# Side-chain changes in a nanobody designed against an ArnR1-like protein

The target is an ArnR1-like winged helix-turn-helix domain-containing protein from a Thermoprotei archaeon.

Target sequence: MRRGRRSKLEIYASILEAIKRERKCRVTRILLYANLSYDRLIKYLTDLEKAGLIEKEKHNRGVYYRVTAKGDEFLKEYQRIVKFIESFGLRL

Starting nanobody, numbered sequentially along its chain: QVQLVETGGGLVQPGGSLRLSCTASGFTLSVSPTTWYRQAPGKQRELVAVIQRLGSNTNYTDSVRGRFTISRDNTKNMVYLQMNSLKPEDTAVYYCNVPMADSWGQGTQVTVSS

Structure prediction before any mutation:
Amino acid sequence: MRRGRRSKLEIYASILEAIKRERKCRVTRILLYANLSYDRLIKYLTDLEKAGLIEKEKHNRGVYYRVTAKGDEFLKEYQRIVKFIESFGLRL
Amino acid sequence: QVQLVETGGGLVQPGGSLRLSCTASGFTLSVSPTTWYRQAPGKQRELVAVIQRLGSNTNYTDSVRGRFTISRDNTKNMVYLQMNSLKPEDTAVYYCNVPMADSWGQGTQVTVSS
């Protein structure tokens, strides 16, 4: 497909997936995984934090993110919806 | 229970090519991003390449950009890593992974030496 732009929903899911993979996930790892510019990533992280899907954890070696219980449920439901839609031959 | 199996590693000379394969049991790879990581002896595991759920969005760590290509075949439930222009510093065990995986697979060894 020539169009490579992801929906905001897919981007939120990618960020959650990146954070969930590591116990101490830093912004630089999220940038690589989600393939975003820094400014765009910060905006999405703010959205996710305000929604209660992620939390910051401050440590002496920097700021890390973690996925909350609500974030886990969000990601599970997203993956279920993607699989459901694809079962009809449609794309999300 | 999600399990990942990596294959395709081997011994090659510098400048050579290899194609790694990742398959999953108990998981449909098309519903999430898939990543390739590598771990050289005595080093931390590092992210190499990622392909988003829709196969047109990829990213790579700088040291492999332009030489490695990650791709997906959803009909076979497989993800690949084509590695060209291999260098000795690419020597490592390569792992694929998805967010829902419970553990790492055994990986596949890539050795680049003259």

All structures and outcomes here are computed predictions, and no binding has been measured.

## Trial 1

The binder's Leu54 changes to Phe in CDR2, and Val98 to Trp in CDR3. Leu54 rests against target Glu10, while Val98 only grazes target Arg21.

In silico, the pair should leave affinity about the same, so the starting design remains the parent sequence, the best so far and the basis for the next change. Phe54 lies against target Arg91, and the Trp98 backbone hydrogen-bonds to Arg21. Losses elsewhere, including the bond from binder Gln52 to target Ser14, may offset these gains.

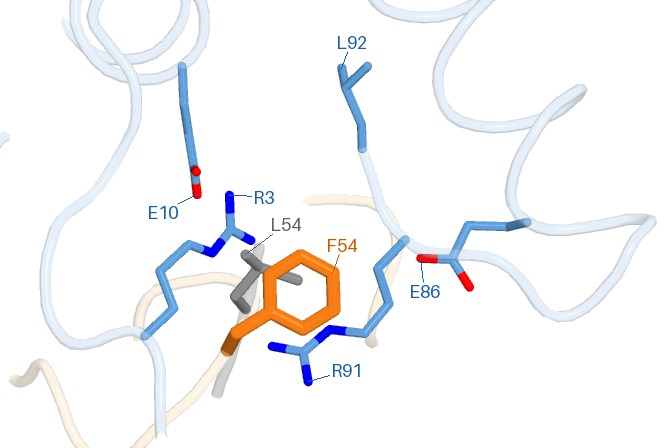
Leu54 to Phe near target Glu10 and Arg91, with the old side chain gray, the new one orange and target residues blue. Dashes in these pictures mark polar contacts in a single prediction; a bond that most other predictions lack is treated as absent in the text.

## Trial 2

Gln52 changes to Met in CDR2. The glutamine lies against target Arg6 and hydrogen-bonds to Ser14 and the Tyr33 backbone.

After this change, the nanobody is predicted to bind far more loosely, and the parent sequence stays. No reliable complex emerges. Methionine is similar in length but lacks the amide, which suggests that this site needs hydrogen bonding as well as bulk.

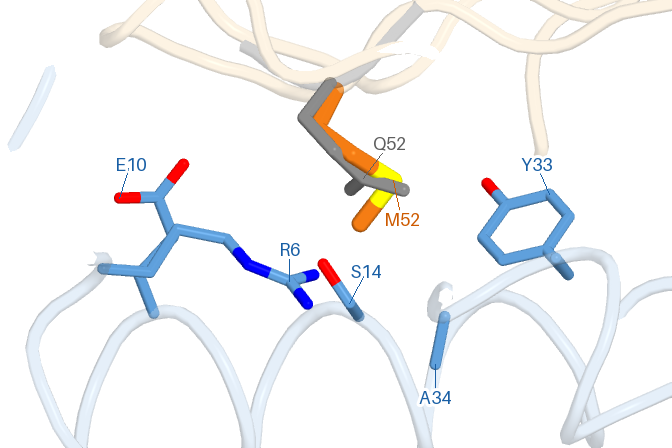
Gln52 to Met, laid over the parent's pose, with target Arg6, Ser14 and Tyr33.

## Trial 3

Val50 changes to Phe and Asn57 to Leu, both in CDR2. Val50 sits against target Tyr33, and Asn57 hydrogen-bonds to target Asn35.

Predicted binding worsens sharply with the pair, which is discarded. The binder's placement becomes uncertain. Phenylalanine may crowd Tyr33, and leucine cannot keep the side-chain hydrogen bond, so either could be responsible.

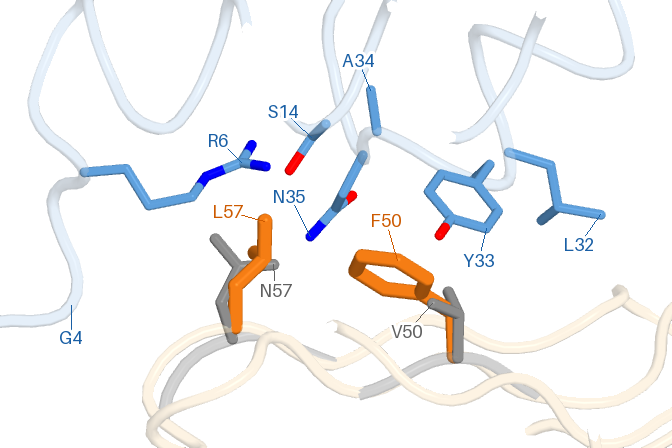
Val50 to Phe and Asn57 to Leu, laid over the parent's pose, with target Tyr33 and Asn35.

## Trial 4

Ser30 changes to Asn in CDR1. The serine hydrogen-bonds to Glu86 on a target helix.

If this change is applied, binding is expected to stay roughly flat, and the parent sequence is retained. Asn30 makes only marginal contact with Glu86, so the serine's bond appears to contribute little.

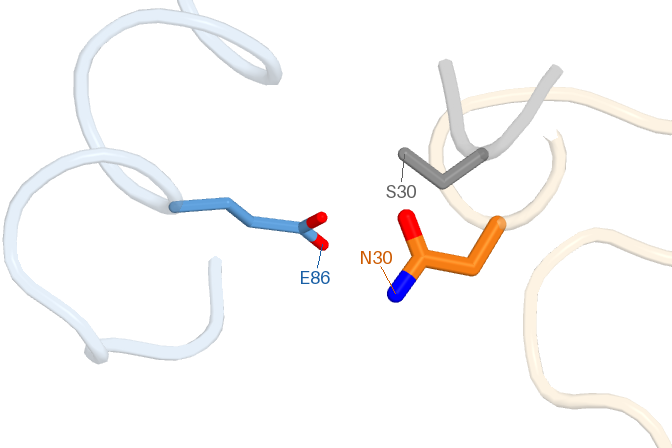
Ser30 to Asn beside target Glu86.

## Trial 5

Ser30 changes to Asp and Pro33 to Leu, both in CDR1. Ser30 bonds to target Glu86, and the proline nestles against target Glu17 and Tyr33.

Following these changes, the target is predicted to be bound less well than by the parent sequence, which stays. The model finds no dependable arrangement. Aspartate could be repelled by Glu86, but a poor fit of the leucine is also possible.

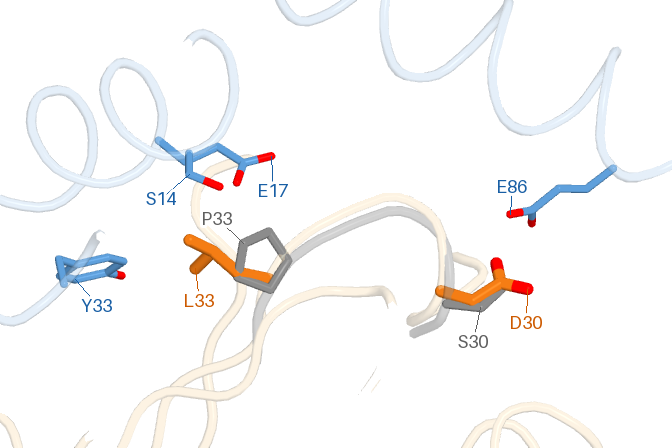
Pro33 to Leu and Ser30 to Asp, with target Glu17, Tyr33 and Glu86.

## Trial 6

Ser56 changes to Asn in CDR2, and Ala101 to Thr in CDR3. Ser56 brushes target Arg3 and Gly4, while Ala101 has no lasting contact.

The computed effect on binding is favorable, and this variant becomes the parent sequence. Asn56 settles against Gly4, and the Thr101 backbone hydrogen-bonds to target Arg21. Binder Asn57 gains packing against target Asn35, although binder Arg53 loses its salt bridge to target Glu10. Both loops seem better seated, but the credit cannot be divided between the changes.

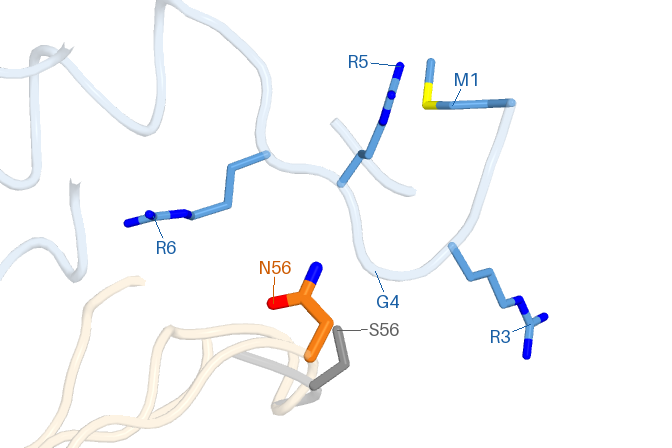
Ser56 to Asn beside target Arg3, Gly4 and Arg5.

## Trial 7

Arg53 changes to Leu in CDR2. The arginine lies along target Val82 and forms a salt bridge with Glu86.

In silico, this change should lower affinity greatly, and it is not kept. No trustworthy binding mode remains. Leucine could offer Val82 a nonpolar surface, but it lacks the reach and positive charge that probably anchor the loop at Glu86.

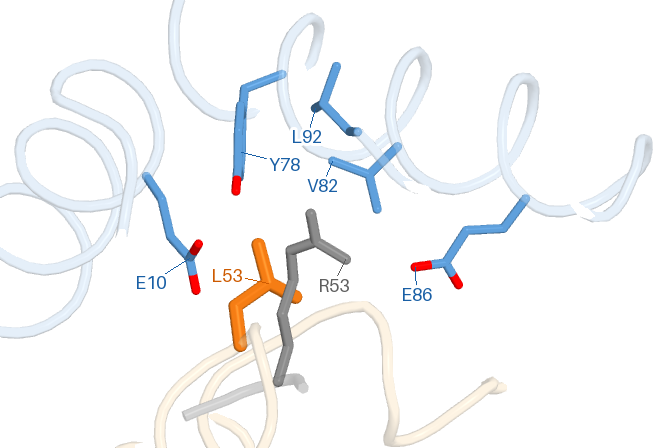
Arg53 to Leu, laid over the parent's pose, with target Val82 and Glu86.

## Trial 8

Gln52 changes to Thr and Asn59 to Tyr, both in CDR2. Gln52 contacts target Arg6, Ser14 and the Tyr33 backbone. Asn59 lies against target Leu32 and Asn35, hydrogen-bonding to the backbone of the former and to the latter.

After both changes, the binder likely binds much more loosely, so the parent sequence stands. The complex cannot be modelled with confidence. Threonine may be too short for the glutamine's partners and tyrosine too large for the asparagine's site, though their effects are not separated.

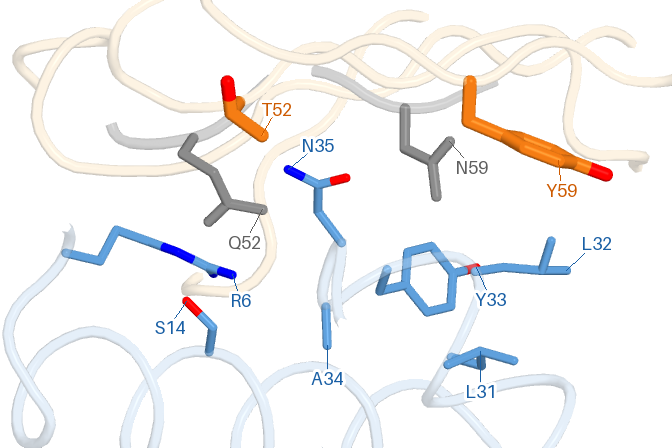
Gln52 to Thr and Asn59 to Tyr, with target Ser14, Leu32, Tyr33 and Asn35.

## Trial 9

Thr101 changes to Ile in CDR3. The threonine's backbone hydrogen-bonds to target Arg21.

Modelled binding worsens with isoleucine, and threonine stays. Ile101 is left scarcely in contact with Arg21. Alanine also lacked the backbone bond, so the threonine hydroxyl may help indirectly, by favoring a loop shape that presents the backbone to the arginine.

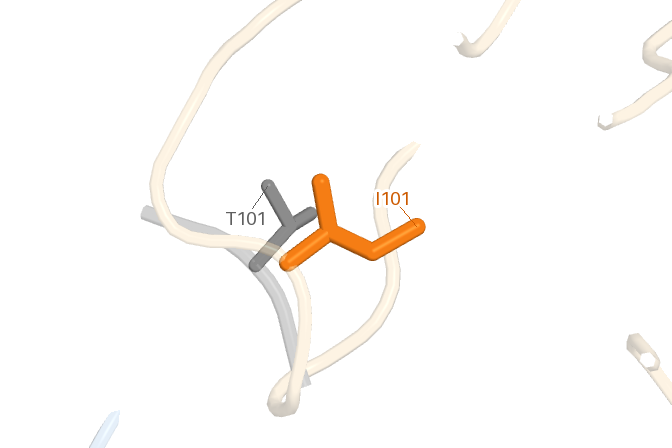
Thr101 to Ile, with no target residue close enough to be drawn.

## Trial 10

Val31 changes to Gly and Pro33 to Phe in CDR1. Val31 leans on target Val82 and Lys83, and the proline on target Glu17 and Tyr33.

If both are applied, predicted binding stays about level, and the parent sequence is unchanged. The Gly31 backbone bonds to target Gln79, while Phe33 spreads across target Ser14, Glu17, Ala18 and Tyr33. Binder Leu47 and Asn59 lose their packing on target Leu32, and Asn59 its bond to Asn35. The ring evidently fits, but the pair seems only to exchange one set of contacts for another.

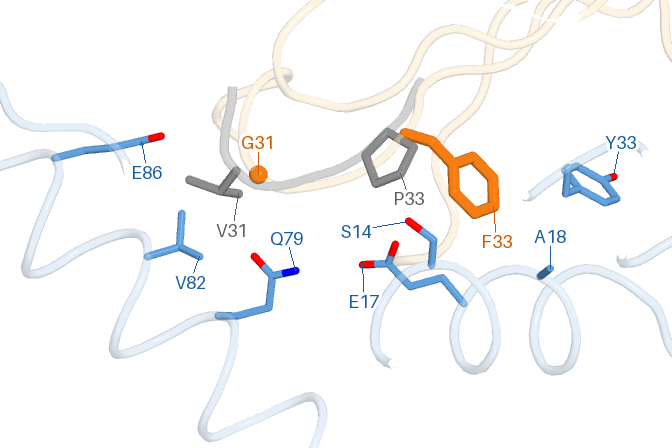
Pro33 to Phe and Val31 to Gly, with target Glu17, Ala18, Tyr33 and Gln79.

## Trial 11

Asn59 changes to Met in CDR2, and Met100 to Ser in CDR3. Asn59 hydrogen-bonds to target Asn35 and the Leu32 backbone, and Met100 rests on target Gln79.

Following these changes, the target is expected to be held more weakly than by the parent sequence, which is kept. Met59 still touches Leu32 and Asn35 but bonds to neither, while Ser100 hydrogen-bonds to Gln79. The lost bonds at position 59 are a plausible cause, although the loss of methionine's bulk at 100 may also matter.

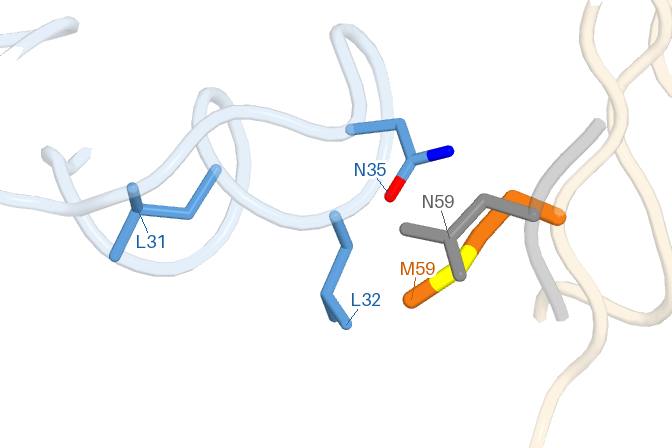
Asn59 to Met beside target Leu31, Leu32 and Asn35.

## Trial 12

Arg53 changes to Ile in CDR2, replacing the side chain that covers target Val82 and pairs with Glu86.

The predicted effect is strongly unfavorable, and arginine is retained. As with leucine, no convincing complex forms. The agreement between these single changes supports the inference that nonpolar packing cannot replace a long, charged side chain here.

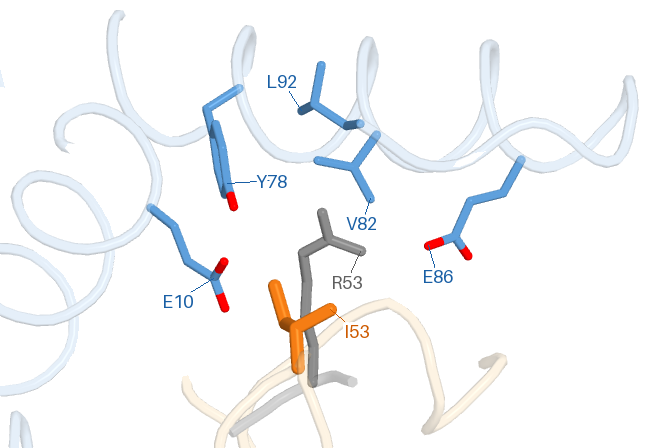
Arg53 to Ile, laid over the parent's pose, with target Tyr78, Val82 and Glu86.

## Trial 13

Val50 changes to Ile and Asn57 to Glu in CDR2. Val50 contacts target Tyr33, while Asn57 lies against target Arg6 and Asn35 and bonds to the latter.

In silico, the pair should lower affinity, so the parent sequence stays. Ile50 still meets Tyr33, and Glu57 keeps the Asn35 bond while adding a salt bridge to Arg6. However, packing is lost between position 57 and Asn35 and between binder Pro33 and target Tyr33, as is the bond from binder Gln52 to target Ser14. The larger side chains may disturb the fit more than the salt bridge repays.

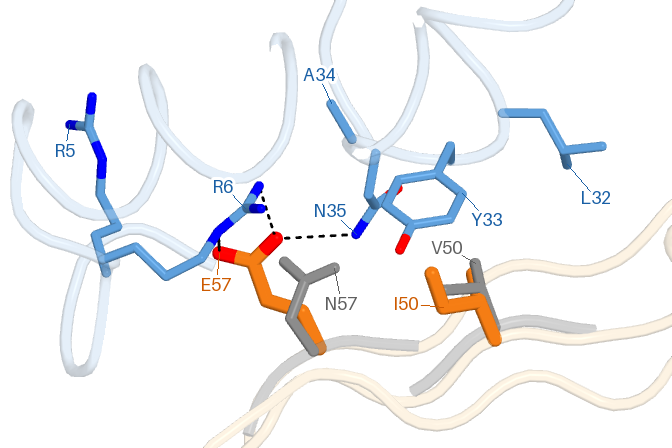
Asn57 to Glu and Val50 to Ile, with target Arg6, Tyr33 and Asn35.

## Trial 14

Ser30 changes to Phe in CDR1, and Asn59 to Met in CDR2. Ser30 hydrogen-bonds to target Glu86, and Asn59 to target Asn35 and the Leu32 backbone.

After these changes, binding is likely to be far looser, and neither is carried forward. The binder has no well-defined position. Met59 appears in the milder decline of trial 11, so a bulky ring beside Glu86 may add a penalty, though the accompanying changes differ.

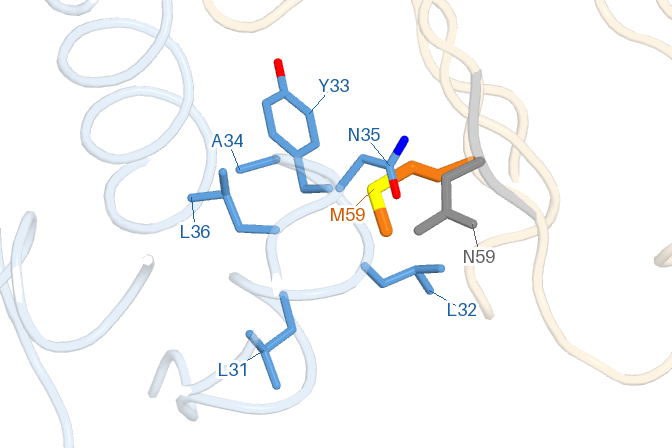
Asn59 to Met, laid over the parent's pose, with target Leu32 and Asn35.

## Trial 15

Pro33 changes to Ile in CDR1. The proline sits against target Glu17 and Tyr33.

Predicted binding improves with isoleucine, and this variant becomes the parent sequence. Ile33 keeps both contacts and adds a backbone hydrogen bond to Glu17. Binder Ser32 now also bonds to Glu17, and framework Tyr37 to target Tyr33, although packing on target Leu32 and the bond to Ser14 are lost.

Unlike proline, isoleucine has a backbone NH to donate. So do leucine and phenylalanine, which brought no gain in their paired trials, so the branching of isoleucine close to the backbone may also help position the loop.

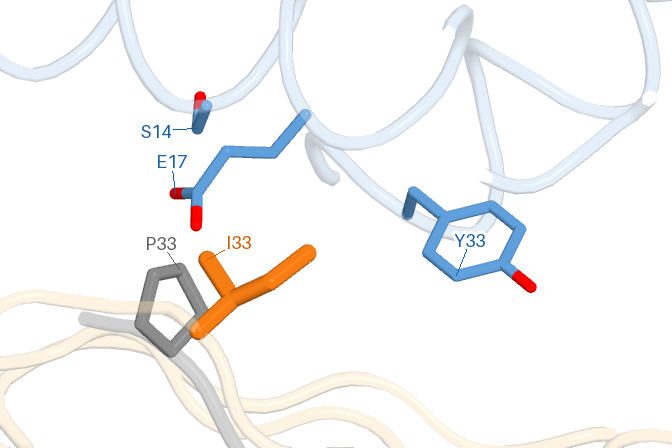
Pro33 to Ile beside target Ser14, Glu17 and Tyr33.

## Trial 16

Leu54 changes to Gly in CDR2, and Pro99 to Glu in CDR3. Leu54 now rests on target Arg91, and Pro99 on target Glu17 and Arg21.

If both are applied, binding is predicted to fall steeply, so the parent sequence is kept. No credible docking results. Glycine gives up packing and may loosen CDR2, while glutamate removes proline's rigidity and could repel Glu17. Either might account for the decline.

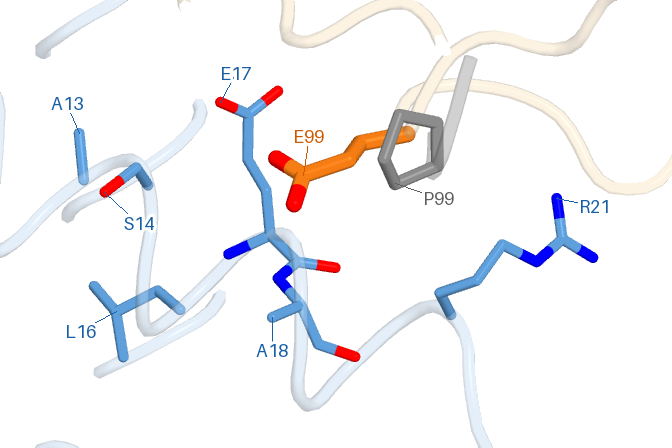
Pro99 to Glu, laid over the parent's pose, with target Glu17 and Arg21.

## Trial 17

Val31 changes to Pro in CDR1. The valine now lies against target Gln79 and Lys83.

Following this change, the target is predicted to be bound less well than by the parent sequence, and valine stays. Pro31 keeps both contacts, and binder Ser32 gains a bond to Gln79, so the contacts do not explain the decline. Proline may constrain the loop unfavorably.

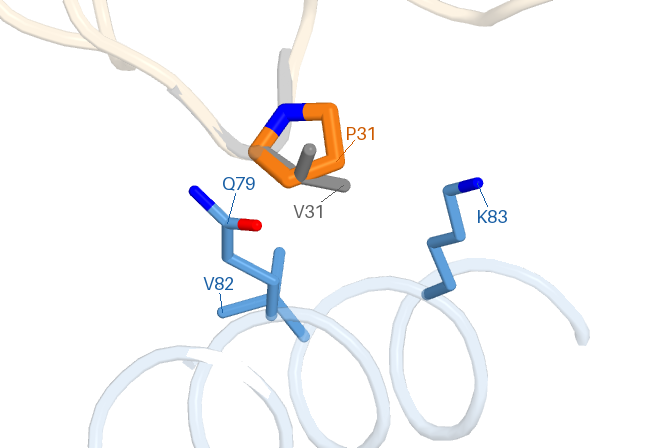
Val31 to Pro beside target Gln79, Val82 and Lys83.

## The resulting design and the target's preferences

The best design comes from trial 15 and carries Pro33 to Ile, Ser56 to Asn and Ala101 to Thr. It is predicted to bind far better than the starting nanobody, with moderate confidence in the modelled interface.

Final sequence: QVQLVETGGGLVQPGGSLRLSCTASGFTLSVSITTWYRQAPGKQRELVAVIQRLGNNTNYTDSVRGRFTISRDNTKNMVYLQMNSLKPEDTAVYYCNVPMTDSWGQGTQVTVSS

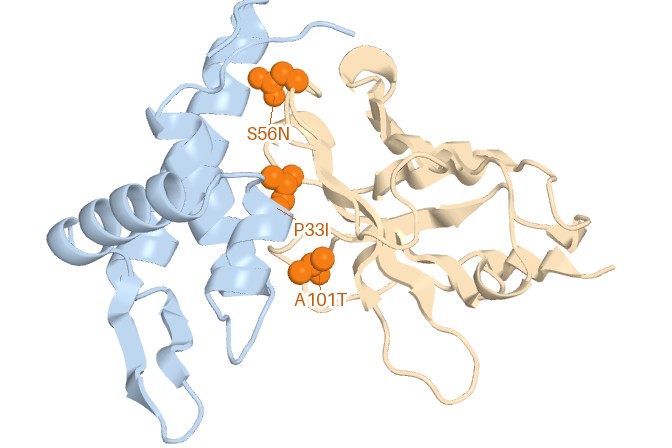
The final complex, with the target pale blue, the binder pale orange and side chains that differ from the start as orange spheres.

The predictions favor a CDR2 that keeps its polar anchors. The clearest are Arg53, long and positive for target Glu86, and Gln52, whose amide reaches target Arg6 and the Tyr33 backbone. Paired changes also support short amides at 57 and 59, facing target Asn35 and Leu32, and a compact valine at 50 against Tyr33.

In CDR1, the predictions favor a branched, nonpolar isoleucine at 33 that covers target Tyr33 and offers its backbone to Glu17. Position 30 accepts serine or asparagine. In CDR3, they favor Thr101 over isoleucine, its backbone joining binder Asn97, Pro99 and Asp102 around target Arg21.

They disfavor nonpolar replacements for the CDR2 anchors, proline at 31 and, less certainly, acidic side chains beside target Glu17 or Glu86. An added salt bridge or a wider contact surface is not enough in these models when the surrounding fit suffers.